The target is acyloxyacyl hydrolase from Pseudomonadota.

Target sequence: MYSKFIKSLSIVTLLLTSISTARSEGFTYSIGNFDHSDDKKKAAMFQLDYDSDRKLFGSPIGDFKPVIGFLLTEDKAKYGYAGVRIDYKLANNSILISPSFTPGVYGKGDGKDLGHAIEFKSQVRAALNLSPTANIGISYSHISNASLGNKNPGANNYSIGFQKNF

Starting nanobody, numbered sequentially along the chain: QVQLVESGGGLVQAGGSLRLSCAASGLTFSSYTMGWFRQAPGKEREFVAAITTDGSADYADSVKGRFTISRDNSKNTQYLQMNSLKPEDTAVYYCAASPGPYYYRPSWWDYWGQGTQVTVSS

Backbone model:
Amino acid sequence: MYSKFIKSLSIVTLLLTSISTARSEGFTYSIGNFDHSDDKKKAAMFQLDYDSDRKLFGSPIGDFKPVIGFLLTEDKAKYGYAGVRIDYKLANNSILISPSFTPGVYGKGDGKDLGHAIEFKSQVRAALNLSPTANIGISYSHISNASLGNKNPGANNYSIGFQKNF
Amino acid sequence: QVQLVESGGGLVQAGGSLRLSCAASGLTFSSYTMGWFRQAPGKEREFVAAITTDGSADYADSVKGRFTISRDNSKNTQYLQMNSLKPEDTAVYYCAASPGPYYYRPSWWDYWGQGTQVTVSS
Repeated sequence: MYSKFIKSLSIVTLLLTSISTARSEGFTYSIGNFDHSDDKKKAAMFQLDYDSDRKLFGSPIGDFKPVIGFLLTEDKAKYGYAGVRIDYKLANNSILISPSFTPGVYGKGDGKDLGHAIEFKSQVRAALNLSPTANIGISYSHISNASLGNKNPGANNYSIGFQKNF
Repeated sequence: QVQLVESGGGLVQAGGSLRLSCAASGLTFSSYTMGWFRQAPGKEREFVAAITTDGSADYADSVKGRFTISRDNSKNTQYLQMNSLKPEDTAVYYCAASPGPYYYRPSWWDYWGQGTQVTVSS
């Protein structure tokens, strides 16, 4: 499982980097704590996001841009998602604040039962520019099934992430 | 009100040269990173070159060695010297400005000019 997973992740990363020559794209690699407030169910997590600079539509609160990604935990929980984000630039473009909302599909593995396979992630990322192609930031997220299941325990997550753009 | 005005575009034969200028007003020019982007028909706007406040230059791989960006803070103007032009350099060229850090992504640049057409014939 581990080596097949690494090969699969490498293939997806290669495919995403090869299509990025057509648009300004970015990958965010994050490590953190899944459900950090639950001493019995908290777990280390890895999150990989693909951000496109393509505007889907505008609004009074900003331009909505696509994001797709996945999240894995040490307890083999898996969550794949796609949705939208807004990028706010602050402090003379030194700080990026990026709220996002990403519906997806969750599998608990040996980890926390979230009460439904369909889950919704609300996230805020705050990042600092490191170079013309890179930033580093912290994120806080909440995952909820929005009462689609009989129970909705949810998960609260924090992470540190590095973004590379091209 | 910030304004960026490009000039110097035109028609040129392959192997030729053009010099683009971008005059800026309404900002403290010496405090801005200046840049050039281009957009060919049916393609997305792409990074060409940038020059930071300290004069450090950065270039897209496709133009490195052929294009030179420069700035003159006393004239609030940046320049793009384009040498050894190829038909694939045909595009609308846009001047851009960022008050702080910059990315190759167009969305990170706060101010834009209206663009100047560069056409390179074979």

All structures and effects described here come from computation, not from experiment.

The first mutant is D58->Y + G100->N, in the binder's CDR2 and CDR3 respectively. The starting design has no reliable pose, so neither old residue has contacts to report. The mutant scores far above the start and becomes the baseline. N100 hydrogen-bonds to the backbone of target N92 and rests against target N93, while Y58 makes no consistent contact. An amide plausibly suits this polar loop, though the pair does not separate the two changes.

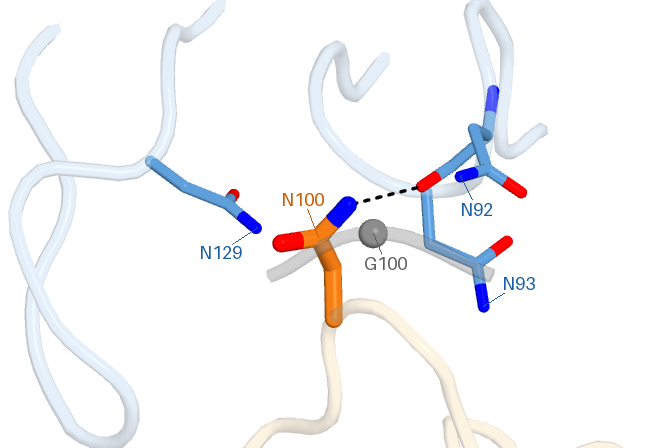
G100->N beside target N92, N93 and N129, with the old side chain in gray, the new one in orange and target residues in blue. In every panel, a dashed line is a polar contact in that particular model; the text follows the consensus of the predictions, so the two can differ.

S98->E changes a CDR3 serine that only grazes target N93. The calculation strongly disfavors it. E98 hydrogen-bonds to N93 and binder Y104 reaches target N165, but binder P99 leaves target N92 and binder D110 loses its hydrogen bond to N93. The longer, charged side chain probably displaces its neighbors from this loop.

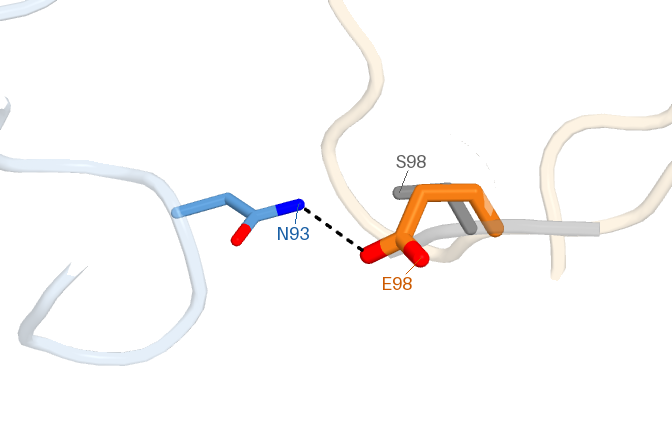
S98->E next to target N93.

P106->D replaces a CDR3 proline that lies against target D53. It scores far below the baseline. The new carboxylate sits close to that of D53, so repulsion is the likely cause, perhaps along with the loss of proline's rigidity.

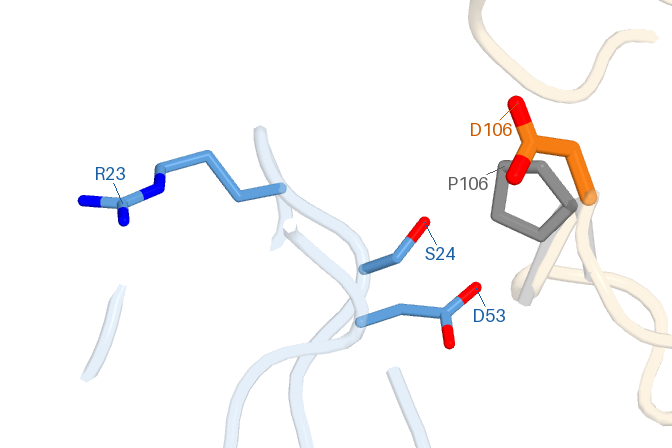
P106->D with target R23, S24 and D53.

Y102->E removes a CDR3 tyrosine that hydrogen-bonds to target N129 and N135 and packs against both, as well as P132 and N165. The result is about level, and the baseline stays. E102 hydrogen-bonds to target N165 and the backbone of T133. Elsewhere, binder Y104 gains contact with N165 and binder S107 gains a hydrogen bond to target K89, while binder D110 loses its bond to target N93. The new polar contacts seem to offset what is lost.

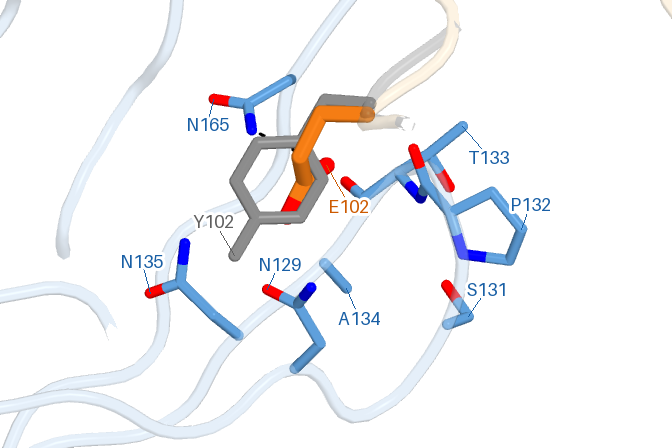
Y102->E among target N129, P132, T133, N135 and N165.

N100->V + Y104->L alters the asparagine at target N92 and N93, plus a CDR3 tyrosine resting on target T133 and F166. This pair is heavily disfavored. V100 still touches N93, but the bond to the N92 backbone is gone. L104 keeps the tyrosine's partners and adds a backbone hydrogen bond to target S24. Binder Y103 now bonds to target N129 and the N93 backbone, while binder Y102 loses target N135 and its packing against N129. The missing amide, the missing ring or this rearrangement could be responsible.

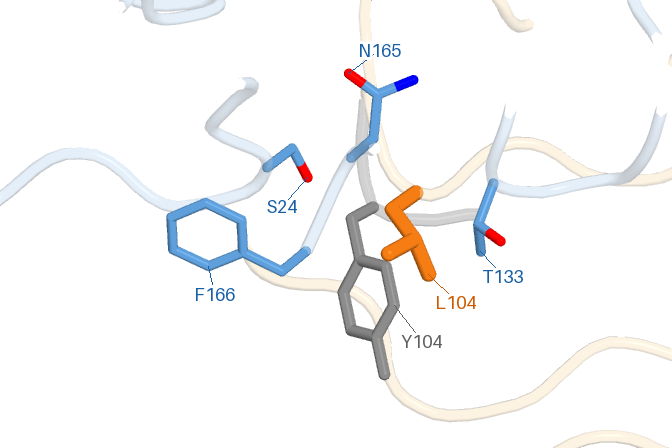
Y104->L with target S24, T133, N165 and F166.

Y102->R + S107->T changes the tyrosine at target N129 and N135 together with a CDR3 serine. That serine hydrogen-bonds to target D53 and K89 through its backbone, and to D53 and K65 through its hydroxyl. The mutant scores far below the baseline and cannot be placed reliably on the target. Arginine may fit poorly, or threonine's extra methyl may crowd the serine's polar network.

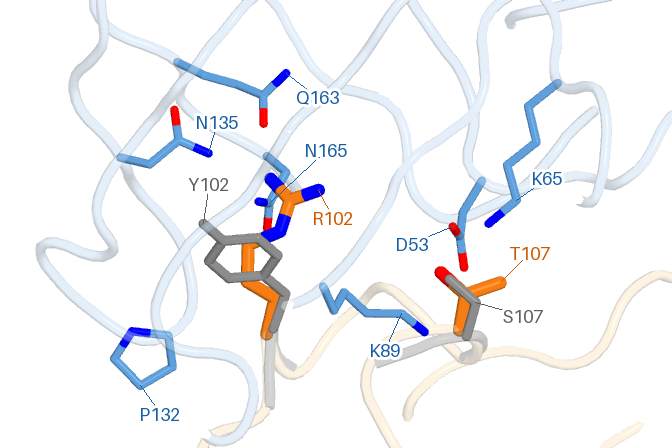
Y102->R + S107->T overlaid on the baseline pose, near target D53, K65, K89, P132, N135 and N165.

In Y104->L + R105->L, the ring on target T133 and F166 is replaced along with its neighbor. Binder R105 forms a salt bridge with target D51 and touches S24, D53 and N165, although it lies near the target's positive R85. The calculation disfavors this by a wide margin, and no dependable pose emerges. Losing the salt bridge is a reasonable suspect, but its effect cannot be separated from that of L104.

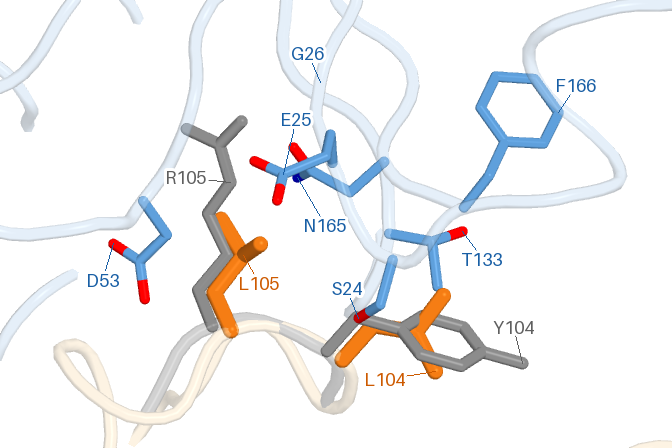
Y104->L + R105->L with target S24, D53, T133, N165 and F166.

R105->P + D110->K removes the arginine paired with target D51 and a CDR3 aspartate that hydrogen-bonds to target N93. It scores far below the baseline. The binder adopts a different pose, where P105 has no lasting contact and K110 hydrogen-bonds to target N92. Proline removes a charge and constrains the backbone, while lysine reverses a charge, and either could upset the original fit.

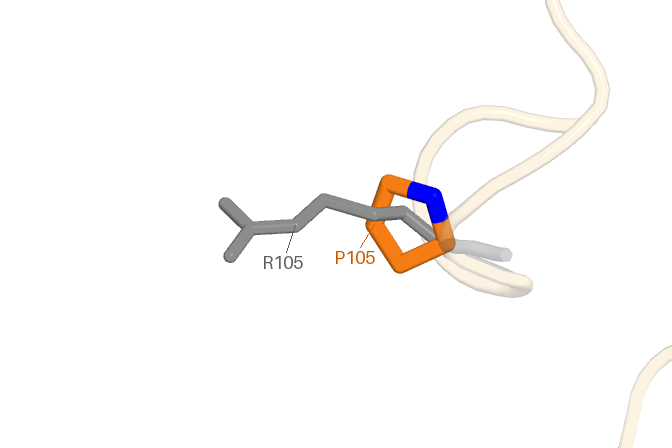
R105->P with the old binder overlaid on the new pose, where no target residue is near enough to draw.

Y102->F + P106->L takes the hydroxyl off the tyrosine bonded to target N129 and N135 and replaces the proline against target D53. This mutant scores below the baseline. F102 packs along target N129, P132, T133, A134 and N135 without hydrogen bonds, and the backbone of L106 bonds to D53. Position 102 may need a polar group, which both tyrosine and glutamate supply, though losing the proline could also explain the drop.

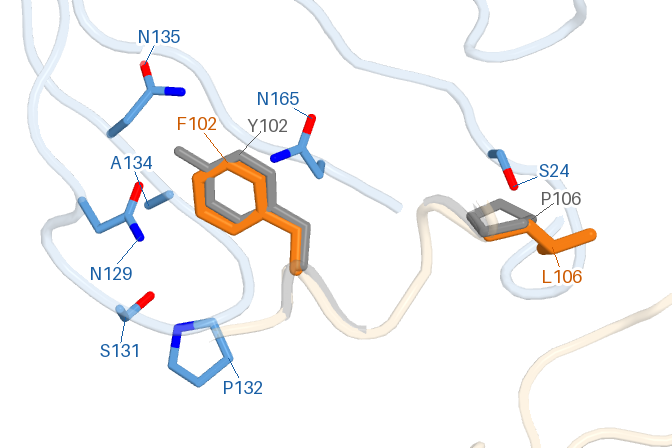
Y102->F + P106->L near target S24, N129, P132, A134 and N135.

R105->N changes only the arginine that bridges to target D51 and lies against S24, D53 and N165. It is strongly disfavored, and the model finds no trustworthy pose. Asparagine is polar but short and neutral, which suggests that this site depends on arginine's reach, its charge or both.

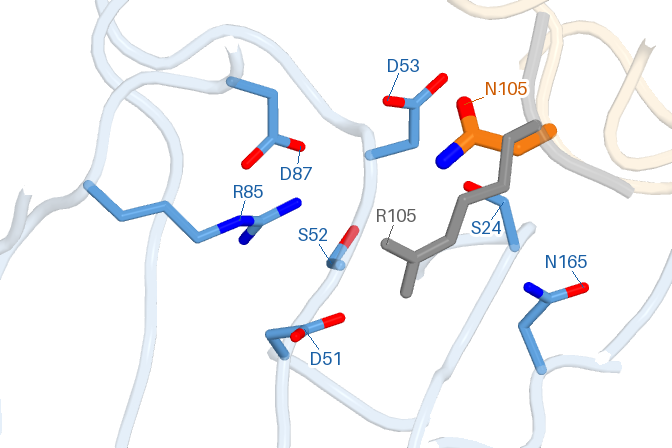
R105->N overlaid on the baseline pose, with target S24, D51, D53, R85 and N165.

Y104->F removes the hydroxyl from the ring that sits on target T133 and F166. The calculation favors it, and it joins Y58 and N100 in the new baseline. F104 touches the same residues, so its contacts do not explain the gain. Possibly the ring does the useful packing, while the hydroxyl costs energy to pull out of water.

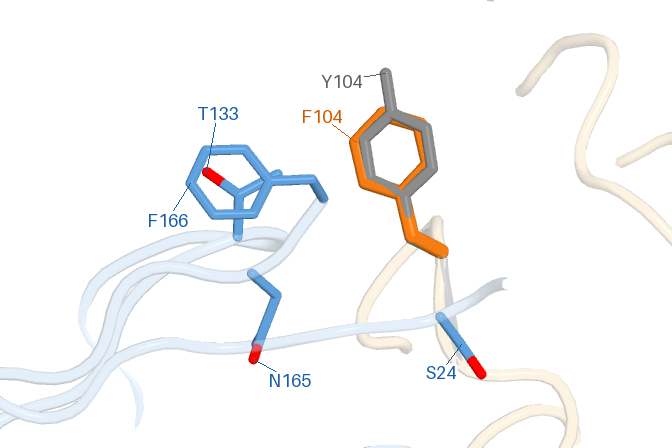
Y104->F with target S24, T133, N165 and F166.

N100->A trims the asparagine that hydrogen-bonds to the target's N92 backbone and leans on N93. The mutant scores far below the new baseline. A100 still touches N93, but the hydrogen bond disappears, and binder P106 loses contact with target D53. This single change supports the idea that the amide anchors CDR3, a job valine could not do either.

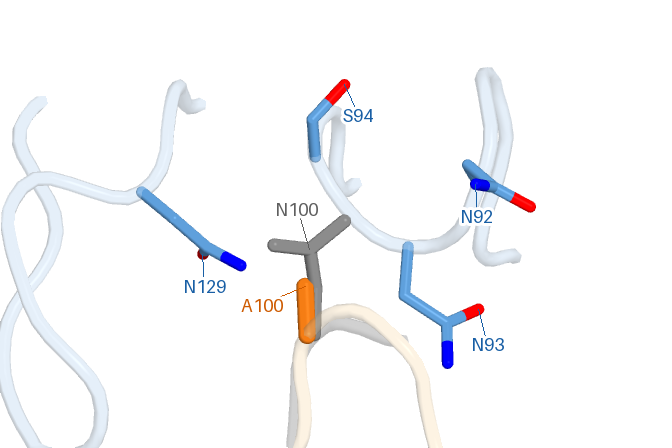
N100->A beside target N92, N93, S94 and N129.

F104->K + R105->I replaces the ring on target T133 and F166 and the arginine paired with target D51, which in this baseline also hydrogen-bonds to target N165. The calculation disfavors it sharply. The pose shifts: K104 retains only F166, I105 touches target S24, D53 and N165 without polar bonds, and binder P106 comes away from D53. The remaining packing apparently cannot make up for the combined loss of ring and salt bridge.

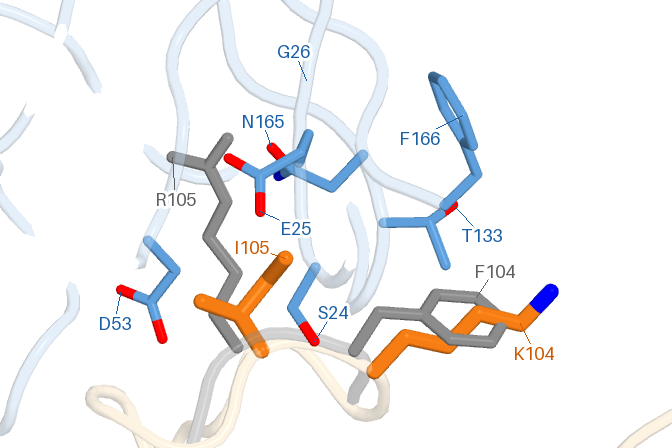
F104->K + R105->I with target S24, D53, T133, N165 and F166.

Y103->H alters a CDR3 tyrosine that packs against target P132 and shares a backbone-to-backbone hydrogen bond with it. It scores far below the baseline, with no reliable pose. Histidine has the same backbone, so the likely problem is that its smaller, more polar ring supports the proline contact or the loop's shape less well.

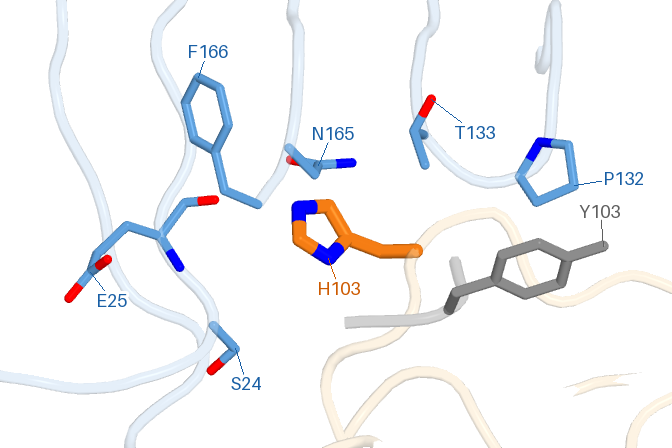
Y103->H overlaid on the baseline pose, near target S24, P132, T133 and F166.

Y103->F changes the same tyrosine at target P132. It scores about even with the baseline and is not carried forward. F103 preserves both the backbone bond and the packing, while binder Y102 gains contact with target N165 and binder R105 loses its hydrogen bond there. The six-membered ring appears to matter here, and the hydroxyl seems dispensable.

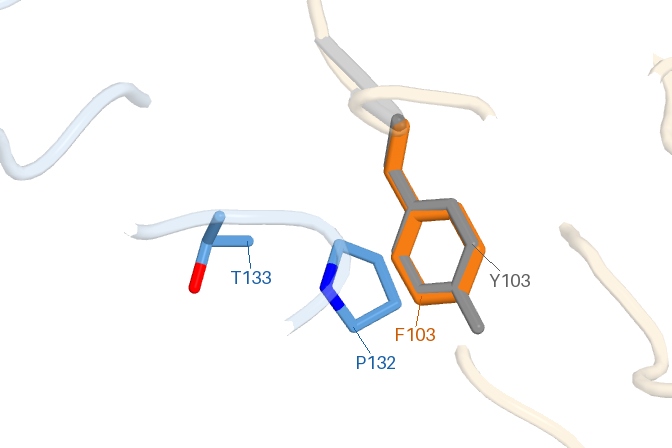
Y103->F with target P132 and T133.

The best design overall is D58->Y + G100->N + Y104->F, which scores far above the start and has a confidently predicted interface.

Final sequence: QVQLVESGGGLVQAGGSLRLSCAASGLTFSSYTMGWFRQAPGKEREFVAAITTDGSAYYADSVKGRFTISRDNSKNTQYLQMNSLKPEDTAVYYCAASPNPYYFRPSWWDYWGQGTQVTVSS

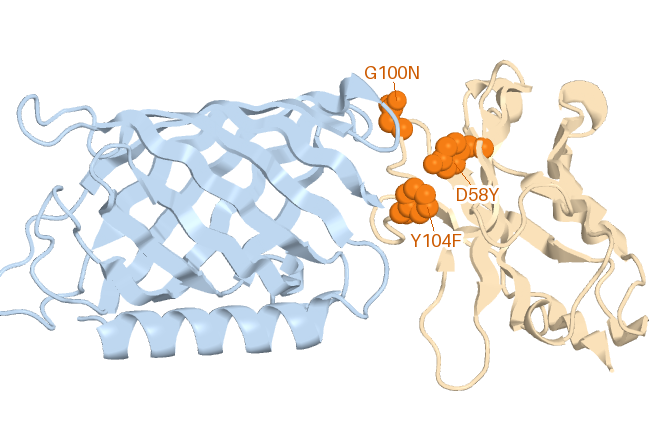
The final complex, with the target in pale blue, the binder in pale orange and side chains that differ from the start as orange spheres.

For this target, the predictions favor an interface carried by CDR3, with Y58 in CDR2 retained but never tested alone. At the target's N92 and N93 loop, they favor a small serine at binder position 98 and asparagine at 100, supported by binder P99 and D110. Binder W108, also untested, packs against target K89, N93 and L96.

Around target P132, the calculation accepts a hydrogen-bonding tyrosine or glutamate at 102 and tyrosine or phenylalanine at 103. It prefers phenylalanine at 104, against target T133 and F166. At the charged patch of target D51, D53, K65 and K89, it favors arginine at 105 for the salt bridge, with proline at 106 and a hydrogen-bonding serine at 107.

The single changes predicted to weaken binding are glutamate at 98, alanine at 100, histidine at 103, asparagine at 105 and aspartate at 106. Arginine or phenylalanine at 102, nonaromatic residues at 104, leucine at 106, threonine at 107 and lysine at 110 appear only in disfavored pairs, so the case against each is less certain. Every mutant that gives up N100 or R105 scores far below its baseline, which makes these the first binder residues to preserve.